The starting design is a helical minibinder of 93 residues, modelled against peptide deformylase from Nocardia.

Target sequence: MAVRPILIAGDPRLSTPAVPVTEFDAELAAFVEDLFETNTAARGAGLAANQIGDPRAVFVYDLMTADGRRRGYVINPSIETSEIPETMPHPDDDSEGCLSVPGEWFPTGRADWAEVSGVDVHNQPVIVSGTGYLARCLQHETDHLLGHLYLDRLIGRNQRAAKKMIKANGWTEAGRSWLPGQDADPFHD

Starting binder: NDDAEERVHRSIAEELEENEFARRAAEQLDRFNASLEDVLKIAKRLHKIYLAVRDEELARKLRRAFERVIKRAKKRKDRRVQAKVSRLLKALD

This is the structural model for those sequences.
Amino acid sequence: MAVRPILIAGDPRLSTPAVPVTEFDAELAAFVEDLFETNTAARGAGLAANQIGDPRAVFVYDLMTADGRRRGYVINPSIETSEIPETMPHPDDDSEGCLSVPGEWFPTGRADWAEVSGVDVHNQPVIVSGTGYLARCLQHETDHLLGHLYLDRLIGRNQRAAKKMIKANGWTEAGRSWLPGQDADPFHD
Amino acid sequence: NDDAEERVHRSIAEELEENEFARRAAEQLDRFNASLEDVLKIAKRLHKIYLAVRDEELARKLRRAFERVIKRAKKRKDRRVQAKVSRLLKALD
Repeated sequence: MAVRPILIAGDPRLSTPAVPVTEFDAELAAFVEDLFETNTAARGAGLAANQIGDPRAVFVYDLMTADGRRRGYVINPSIETSEIPETMPHPDDDSEGCLSVPGEWFPTGRADWAEVSGVDVHNQPVIVSGTGYLARCLQHETDHLLGHLYLDRLIGRNQRAAKKMIKANGWTEAGRSWLPGQDADPFHD
Repeated sequence: NDDAEERVHRSIAEELEENEFARRAAEQLDRFNASLEDVLKIAKRLHKIYLAVRDEELARKLRRAFERVIKRAKKRKDRRVQAKVSRLLKALD
């Protein structure tokens, strides 16, 4: 098991749709463990494979919810959601951040309910659903595997602020990453 | 007090892992993206974990997070969440 560098916005792998997993073997199981280890070291709620440079359609999640801790992974996910509100998201309730867009959070519109279907490392069906924070996490991680950052869902003043932030940080070029546990935590304080 | 009895019967390794998770979860509570009602439920769950191990680092993280939740509840005029989280904060002593 290994903690892997997390890619930062500007890397084309973050905007490339994932490739479905077709080989269900011990290497895949070890890779899922690397995702968990990296997510834990980064203190993230979830992590998608392309955030650590792997093209496979896999994500992990590990977060506290109103209903308790929710921890798992999904391979080859597909997602169903309730309606996404068209109103401006609330900065206190709807704030979202990303390990690949370090140090920033933006109000982001998400469906209140989501359900992800996929498979486990044995290619057996799994399903995970929820509301609130879990639903946000499932939508966020599935978007990564479709080649999208949460910044792609921002509207109005938040979209403008995010574009300004991307330019100011030079996050239009590949080659930036951070290694949880070695590099300074960009979400510090 | 079923949660306290359950934690007494768990392995030390399980309690340590849950405490490390709670430290991370307390940081997420401080960086909010959930409704005040969900936040209160999460705060109660994290406080129960604190009572089992009484880890000073977790207490520090929870105090910071609870103070911000209280501020948010005051801004929203949510007296119920404000009062309940204030009691959790006081109980960290």

The binder's second helix lies across the target's Arg43 and the strand carrying Asp62 and Met64. Its third helix covers the target from Met64 to Gly68, while a connecting loop and the fourth helix meet the acidic target loop around Asp93. All structures and outcomes here come from computational prediction, with nothing measured in the lab. Each trial edits the incumbent, the best design so far.

## Trial 1

Q: What happens on changing glutamine 28 to serine, lysine 41 to glutamine and arginine 72 to isoleucine? Binder Gln28 grazes the target around Arg43, Lys41 rests on target Ala66, and Arg72 bonds to target Asp92 and Asp93.

A: The variant underperforms badly in silico. Gln41 keeps its contact, but Ser28 has no steady partner and Ile72 only brushes target Asp92. Losing a positive charge beside the acidic loop is one plausible cost.

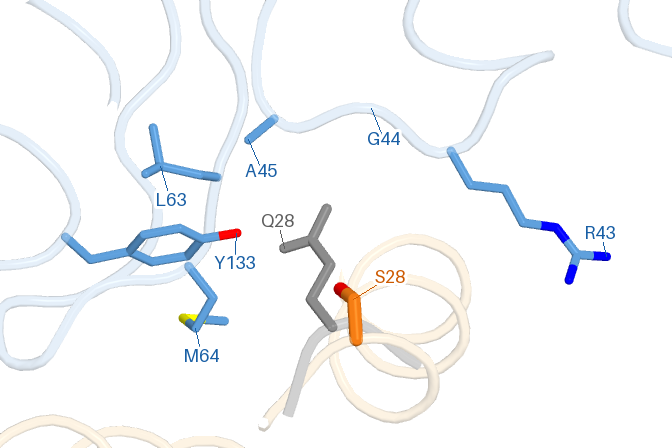
Glutamine 28 to serine near target Arg43, Met64 and Tyr133, with the old side chain gray, the new one orange and target residues blue. Each close-up shows one of several predicted models, with close polar atoms joined by dashes; the text goes by what most predictions agree on, which may be fewer bonds.

## Trial 2

Q: How about arginine 24 to glutamate and arginine 76 to proline? These arginines form salt bridges with target Asp62 and Asp93, respectively.

A: The pair is predicted to diminish binding sharply. Both bridges disappear. Glutamate probably suits the nearby aspartate poorly, and proline may also disturb the binder's fourth helix.

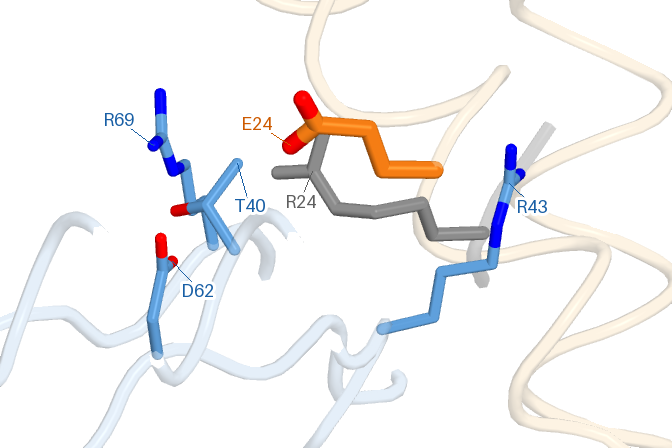
Arginine 24 to glutamate, beside target Thr40, Arg43, Asp62 and Arg69.

## Trial 3

Q: What follows from glutamate 27 to aspartate, asparagine 33 to serine and serine 35 to lysine? Binder Glu27 pairs with target Arg43, Asn33 hydrogen-bonds to target Ser95, and Ser35 skims target Asp93.

A: This design outperforms the start in silico, and all three edits carry forward. Asp27 keeps the salt bridge and adds target His188. Ser33 bonds to the backbone of target Asp92 and Ser95, while Lys35 lies against target Asp93. A closer fit to the acidic loop may explain the gain, though no edit is isolated.

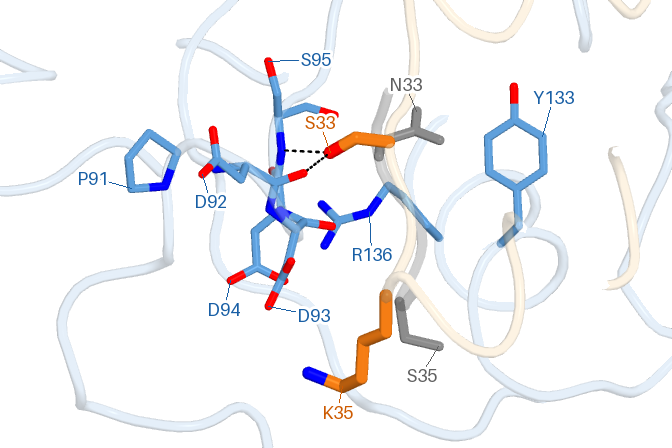
Asparagine 33 to serine and serine 35 to lysine, along target Pro91 to Ser95.

## Trial 4

Q: What do aspartate 27 to glutamate, lysine 41 to arginine and arginine 45 to isoleucine do? Binder Asp27 touches target Arg43 and His188, and Lys41 touches target Ala66. Binder Arg45 stretches from target Met64 to Gly68, bonding to the Ala66 backbone.

A: By the model, the variant is less likely to bind. Arg41 gains a salt bridge to target Asp67, but Glu27 loses target His188 and Ile45 retains only target Met64. Isoleucine's side chain cannot hydrogen-bond, which may matter here.

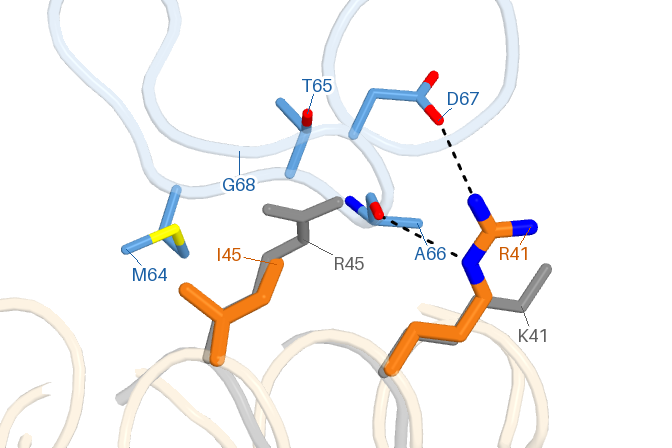
Arginine 45 to isoleucine and lysine 41 to arginine, against target Met64 to Gly68.

## Trial 5

Q: How does the binder take alanine 25 to tryptophan, aspartate 27 to threonine and serine 33 to phenylalanine? Its Ala25 grazes target Met64, Asp27 pairs with target Arg43, and Ser33 bonds to the acidic loop.

A: It falls far behind the incumbent in silico, and the model cannot place it reliably. Two bulky rings replacing small side chains might crowd the interface, but there are no dependable contacts to check.

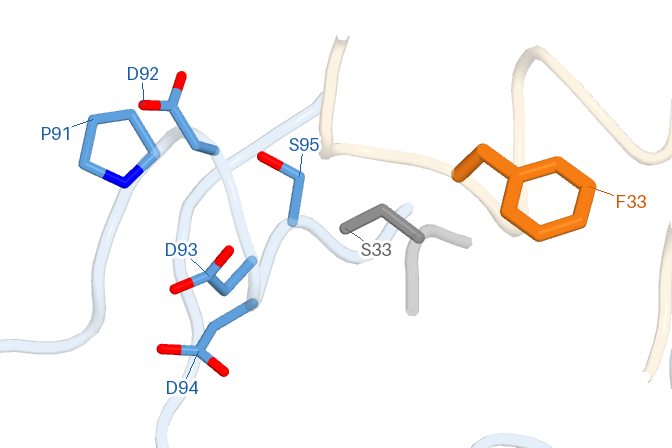
Serine 33 to phenylalanine, with target Pro91 to Ser95.

## Trial 6

Q: What comes of leucine 29 to phenylalanine, aspartate 30 to alanine and arginine 45 to asparagine? Binder Leu29 brushes target Tyr133, Asp30 brushes target Trp105 and His188, and Arg45 holds the target loop at Ala66.

A: Predicted binding diminishes greatly. Phe29 and Ala30 have no lasting contacts, while Asn45 touches target Met64 and bonds to the backbone of Thr65 and Ala66. Packing is lost at binder positions 28, 32 and 38, hinting at a wider shift.

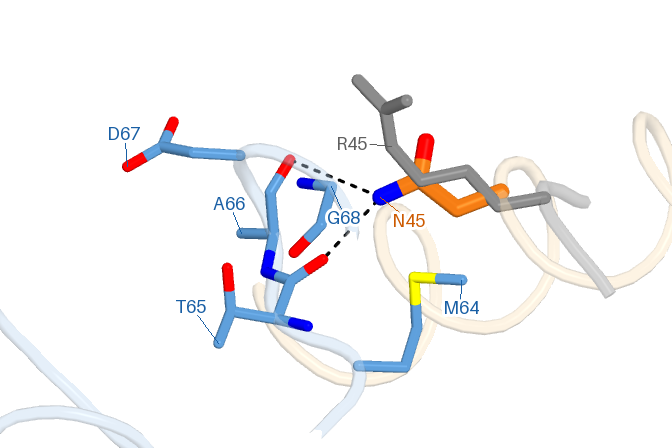
Arginine 45 to asparagine, beside target Met64 to Gly68.

## Trial 7

Q: What about arginine 24 to tyrosine, arginine 45 to methionine and arginine 76 to tyrosine? In that order, the arginines engage the target's Asp62, its Ala66 backbone, and its His90 and Asp93.

A: The model finds this design much less likely to bind and gives it no trustworthy placement. Removing so much positive charge plausibly hurts against an acidic surface.

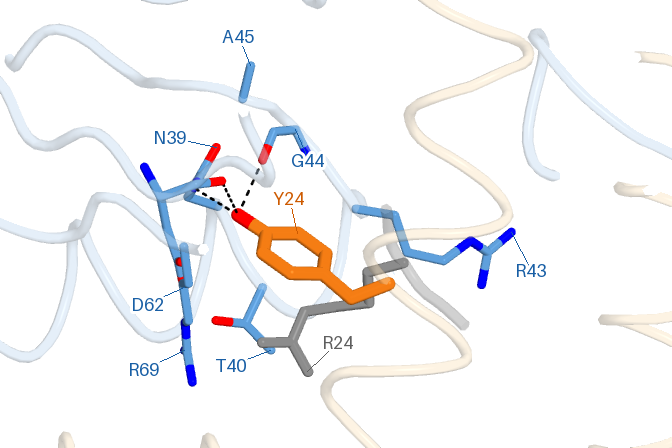
Arginine 24 to tyrosine, near target Thr40, Arg43 and Asp62.

## Trial 8

Q: How do arginine 45 to serine and isoleucine 49 to glutamate fare? Binder Arg45 covers target Met64 and the adjoining loop, while Ile49 just reaches that methionine.

A: They underperform in silico. Ser45 keeps only target Met64, Glu49 finds no steady partner, and binder Leu46 loses the methionine. Serine is probably too short to reach the loop backbone, and glutamate may sit poorly near a hydrophobic patch.

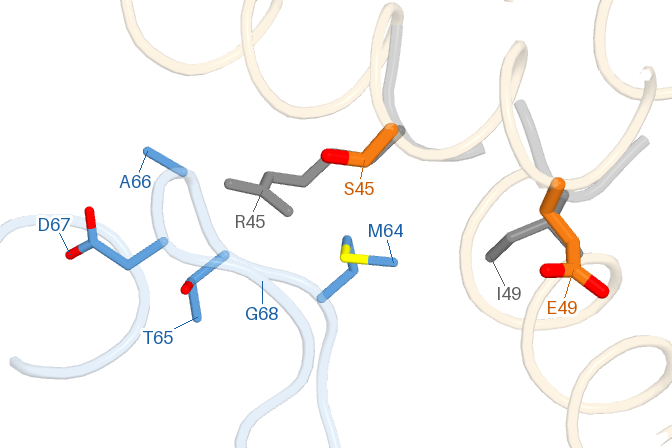
Arginine 45 to serine and isoleucine 49 to glutamate, with target Met64 to Gly68.

## Trial 9

Q: Where do serine 33 to asparagine and arginine 76 to tyrosine lead? Binder Ser33 bonds to the backbone of target Asp92 and Ser95, and Arg76 engages target His90 and Asp93.

A: A large drop in binding is predicted. Asn33 touches the loop without those backbone bonds. Tyr76 hydrogen-bonds to target His90 and Asp92 but cannot form the salt bridge. Either loss could contribute.

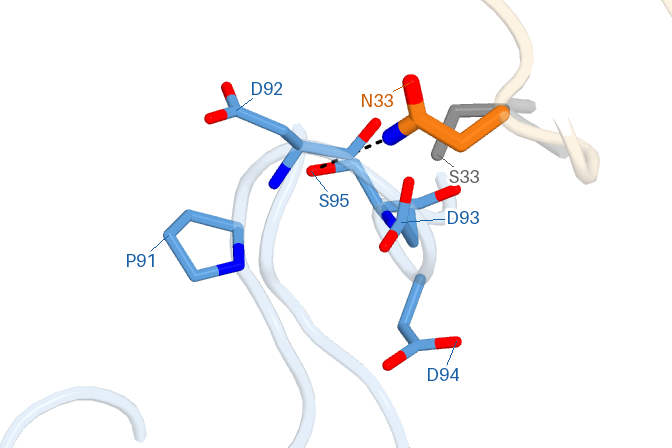
Serine 33 to asparagine, along target Pro91 to Ser95.

## Trial 10

Q: What results from phenylalanine 21 to lysine, alanine 25 to arginine and phenylalanine 32 to methionine? Binder Phe21 covers target Asp62 to Met64, Ala25 skims target Met64, and Phe32 nestles among target residues including Ala45 and Tyr133.

A: Binding becomes far less likely, by the model, and no reliable arrangement emerges. Placing two charges near the target's hydrophobic Met64 is a possible cause, although the edits cannot be separated.

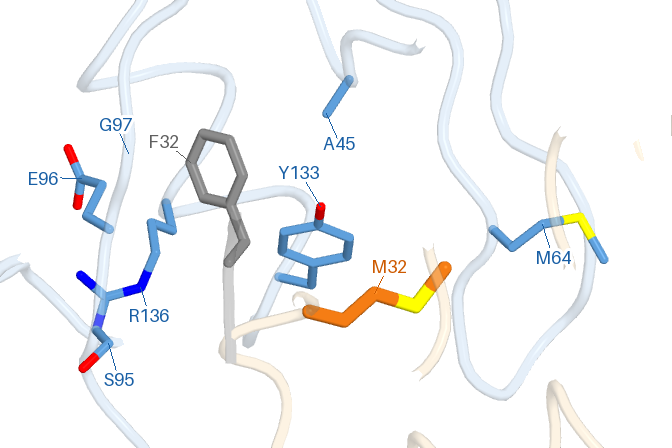
Phenylalanine 32 to methionine, among target Ala45, Glu96, Tyr133 and Arg136.

## Trial 11

Q: What is the effect of arginine 24 to tyrosine and arginine 31 to tyrosine? Their salt-bridge partners are target Asp62 and Asp185, and binder Arg31 also lies against target Trp105 and Phe187.

A: The edits are predicted to diminish binding. Tyr24 hydrogen-bonds to target Asn39, Gly44 and Asp62, and Tyr31 retains the aromatic neighbours. Both salt bridges vanish, however, and binder Arg45 loses some packing. The new bonds apparently do not compensate.

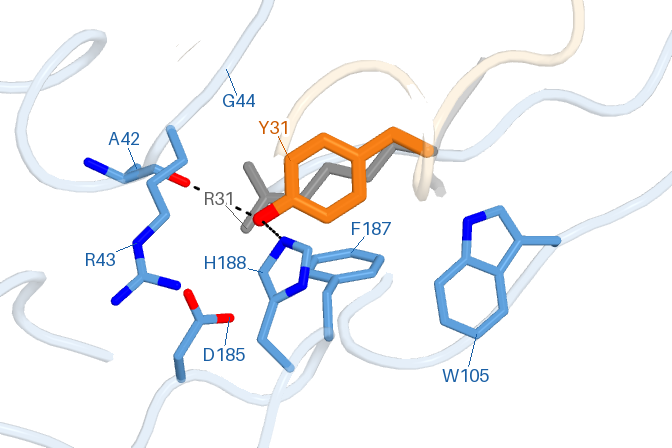
Arginine 31 to tyrosine, near target Trp105, Asp185, Phe187 and His188.

## Trial 12

Q: What happens with phenylalanine 32 to methionine and arginine 45 to asparagine? Binder Phe32 contacts target Ala45, Glu96, Tyr133, Arg136 and His140, while Arg45 lies along target Met64 and the Ala66 loop.

A: The combination is predicted to boost binding and becomes the incumbent. Met32 keeps only target Tyr133. Asn45 rests on target Met64 and bonds to the backbone of Thr65 and Ala66. Binder Gln28 and Ser33 gain bonds to the backbone of target Arg43 and Pro91, so better hydrogen bonding may outweigh the lost packing. Both edits appeared earlier in losing designs, suggesting that their companions mattered.

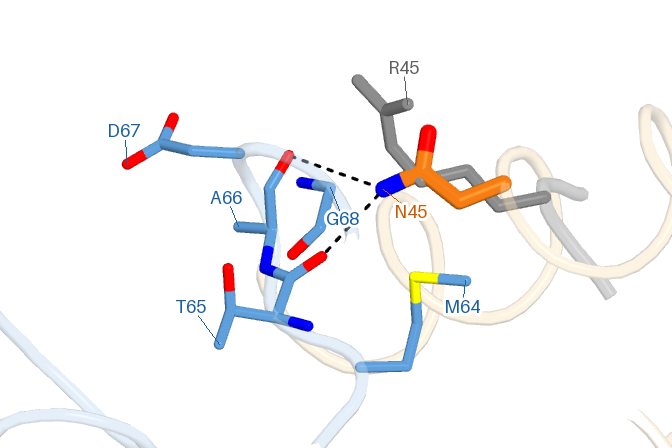
Arginine 45 to asparagine, against target Met64, Thr65 and Ala66.

## Trial 13

Q: How do glutamate 6 to arginine, glutamine 28 to serine and leucine 29 to phenylalanine play out? Of these binder residues, only Gln28 has a steady contact, a hydrogen bond to the backbone of target Arg43.

A: In silico, the variant underperforms the incumbent. Ser28 merely grazes target Arg43 and His188, and the other two remain without stable partners. Serine may be too short for glutamine's bond, and some bonds to the acidic loop also disappear.

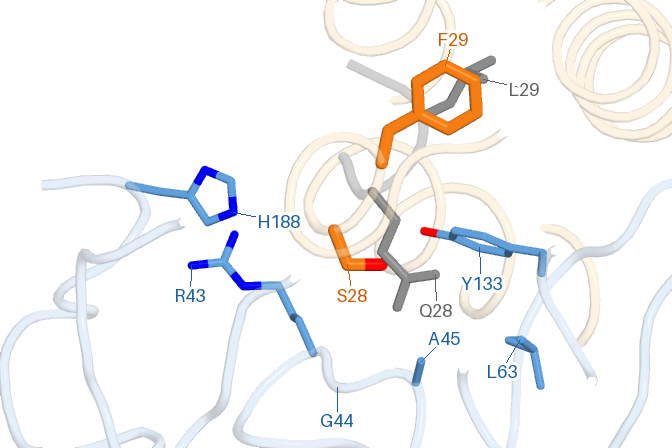
Glutamine 28 to serine and leucine 29 to phenylalanine, near target Arg43, Tyr133 and His188.

## Trial 14

Q: What do aspartate 38 to glutamate and lysine 41 to glutamine bring? Binder Asp38 lightly touches target Ala66 and Gly132, and Lys41 leans on that same alanine.

A: Predicted binding is essentially unchanged, so the incumbent stays. Glu38 reaches target Gly132 and bonds to the Tyr133 backbone, while Gln41 keeps target Ala66. Added contacts alone evidently do not guarantee a gain.

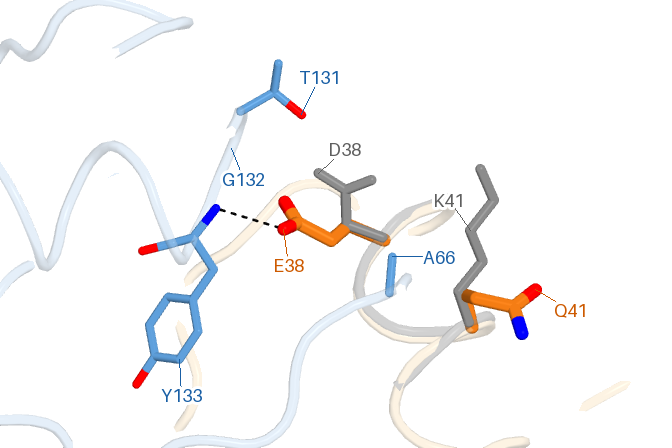
Aspartate 38 to glutamate and lysine 41 to glutamine, with target Ala66, Gly132 and Tyr133.

## Trial 15

Q: What about phenylalanine 21 to valine and arginine 24 to isoleucine? Binder Phe21 covers target Asp62, Leu63, Met64 and Arg69. Binder Arg24 touches target Thr40 and Arg43 and pairs with Asp62.

A: The design underperforms by a wide margin in silico. Val21 keeps only target Arg69, and Ile24 scarcely reaches target Thr40. These shorter, branched side chains give up both strand coverage and a salt bridge, which likely explains the drop.

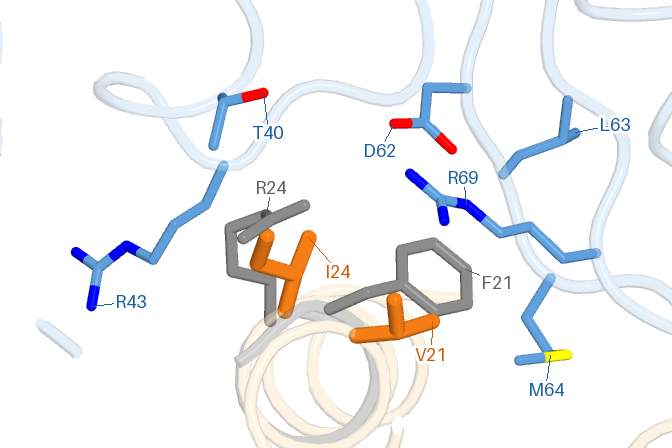
Phenylalanine 21 to valine and arginine 24 to isoleucine, beside target Thr40, Asp62, Met64 and Arg69.

## The final design

The best design comes from trial 12 and far outperforms the start in silico. It carries glutamate 27 to aspartate, phenylalanine 32 to methionine, asparagine 33 to serine, serine 35 to lysine and arginine 45 to asparagine.

Final binder: NDDAEERVHRSIAEELEENEFARRAADQLDRMSAKLEDVLKIAKNLHKIYLAVRDEELARKLRRAFERVIKRAKKRKDRRVQAKVSRLLKALD

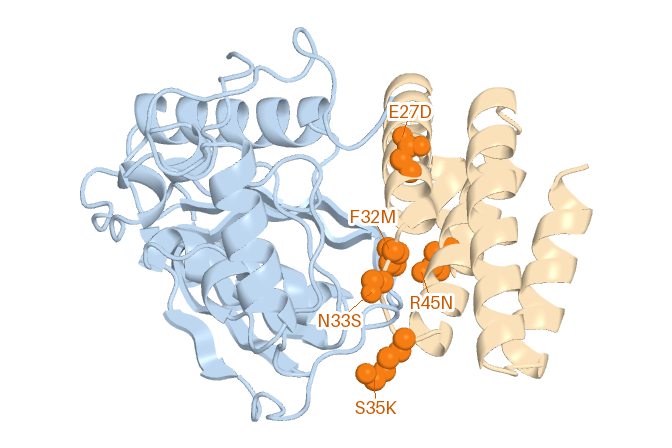
The final complex, with the target pale blue, the binder pale orange and side chains that differ from the start as orange spheres.

Because every trial combined edits, preferences at single positions are inferences. On the binder's second helix, the predictions favor an aromatic Phe21 over the target's Met64 strand, a positive Arg24 for target Asp62, and an acidic Asp27 and polar Gln28 for target Arg43. Binder Arg31 lies against target Trp105 and Phe187.

At the target's acidic loop, they favor a small, hydrogen-bonding binder Ser33, supported by positive Arg72 and Arg76. Around target Met64, they favor keeping the binder's hydrophobic Ile42 and Leu46, with a side chain at 45 that can bond to the target backbone. Asparagine there did best when paired with binder Met32, which meets target Tyr133.

The predictions argue against removing the binder's arginines that face aspartates, putting bulky side chains at 25 or 33, shortening Gln28, or trading Phe21 for a small or charged residue.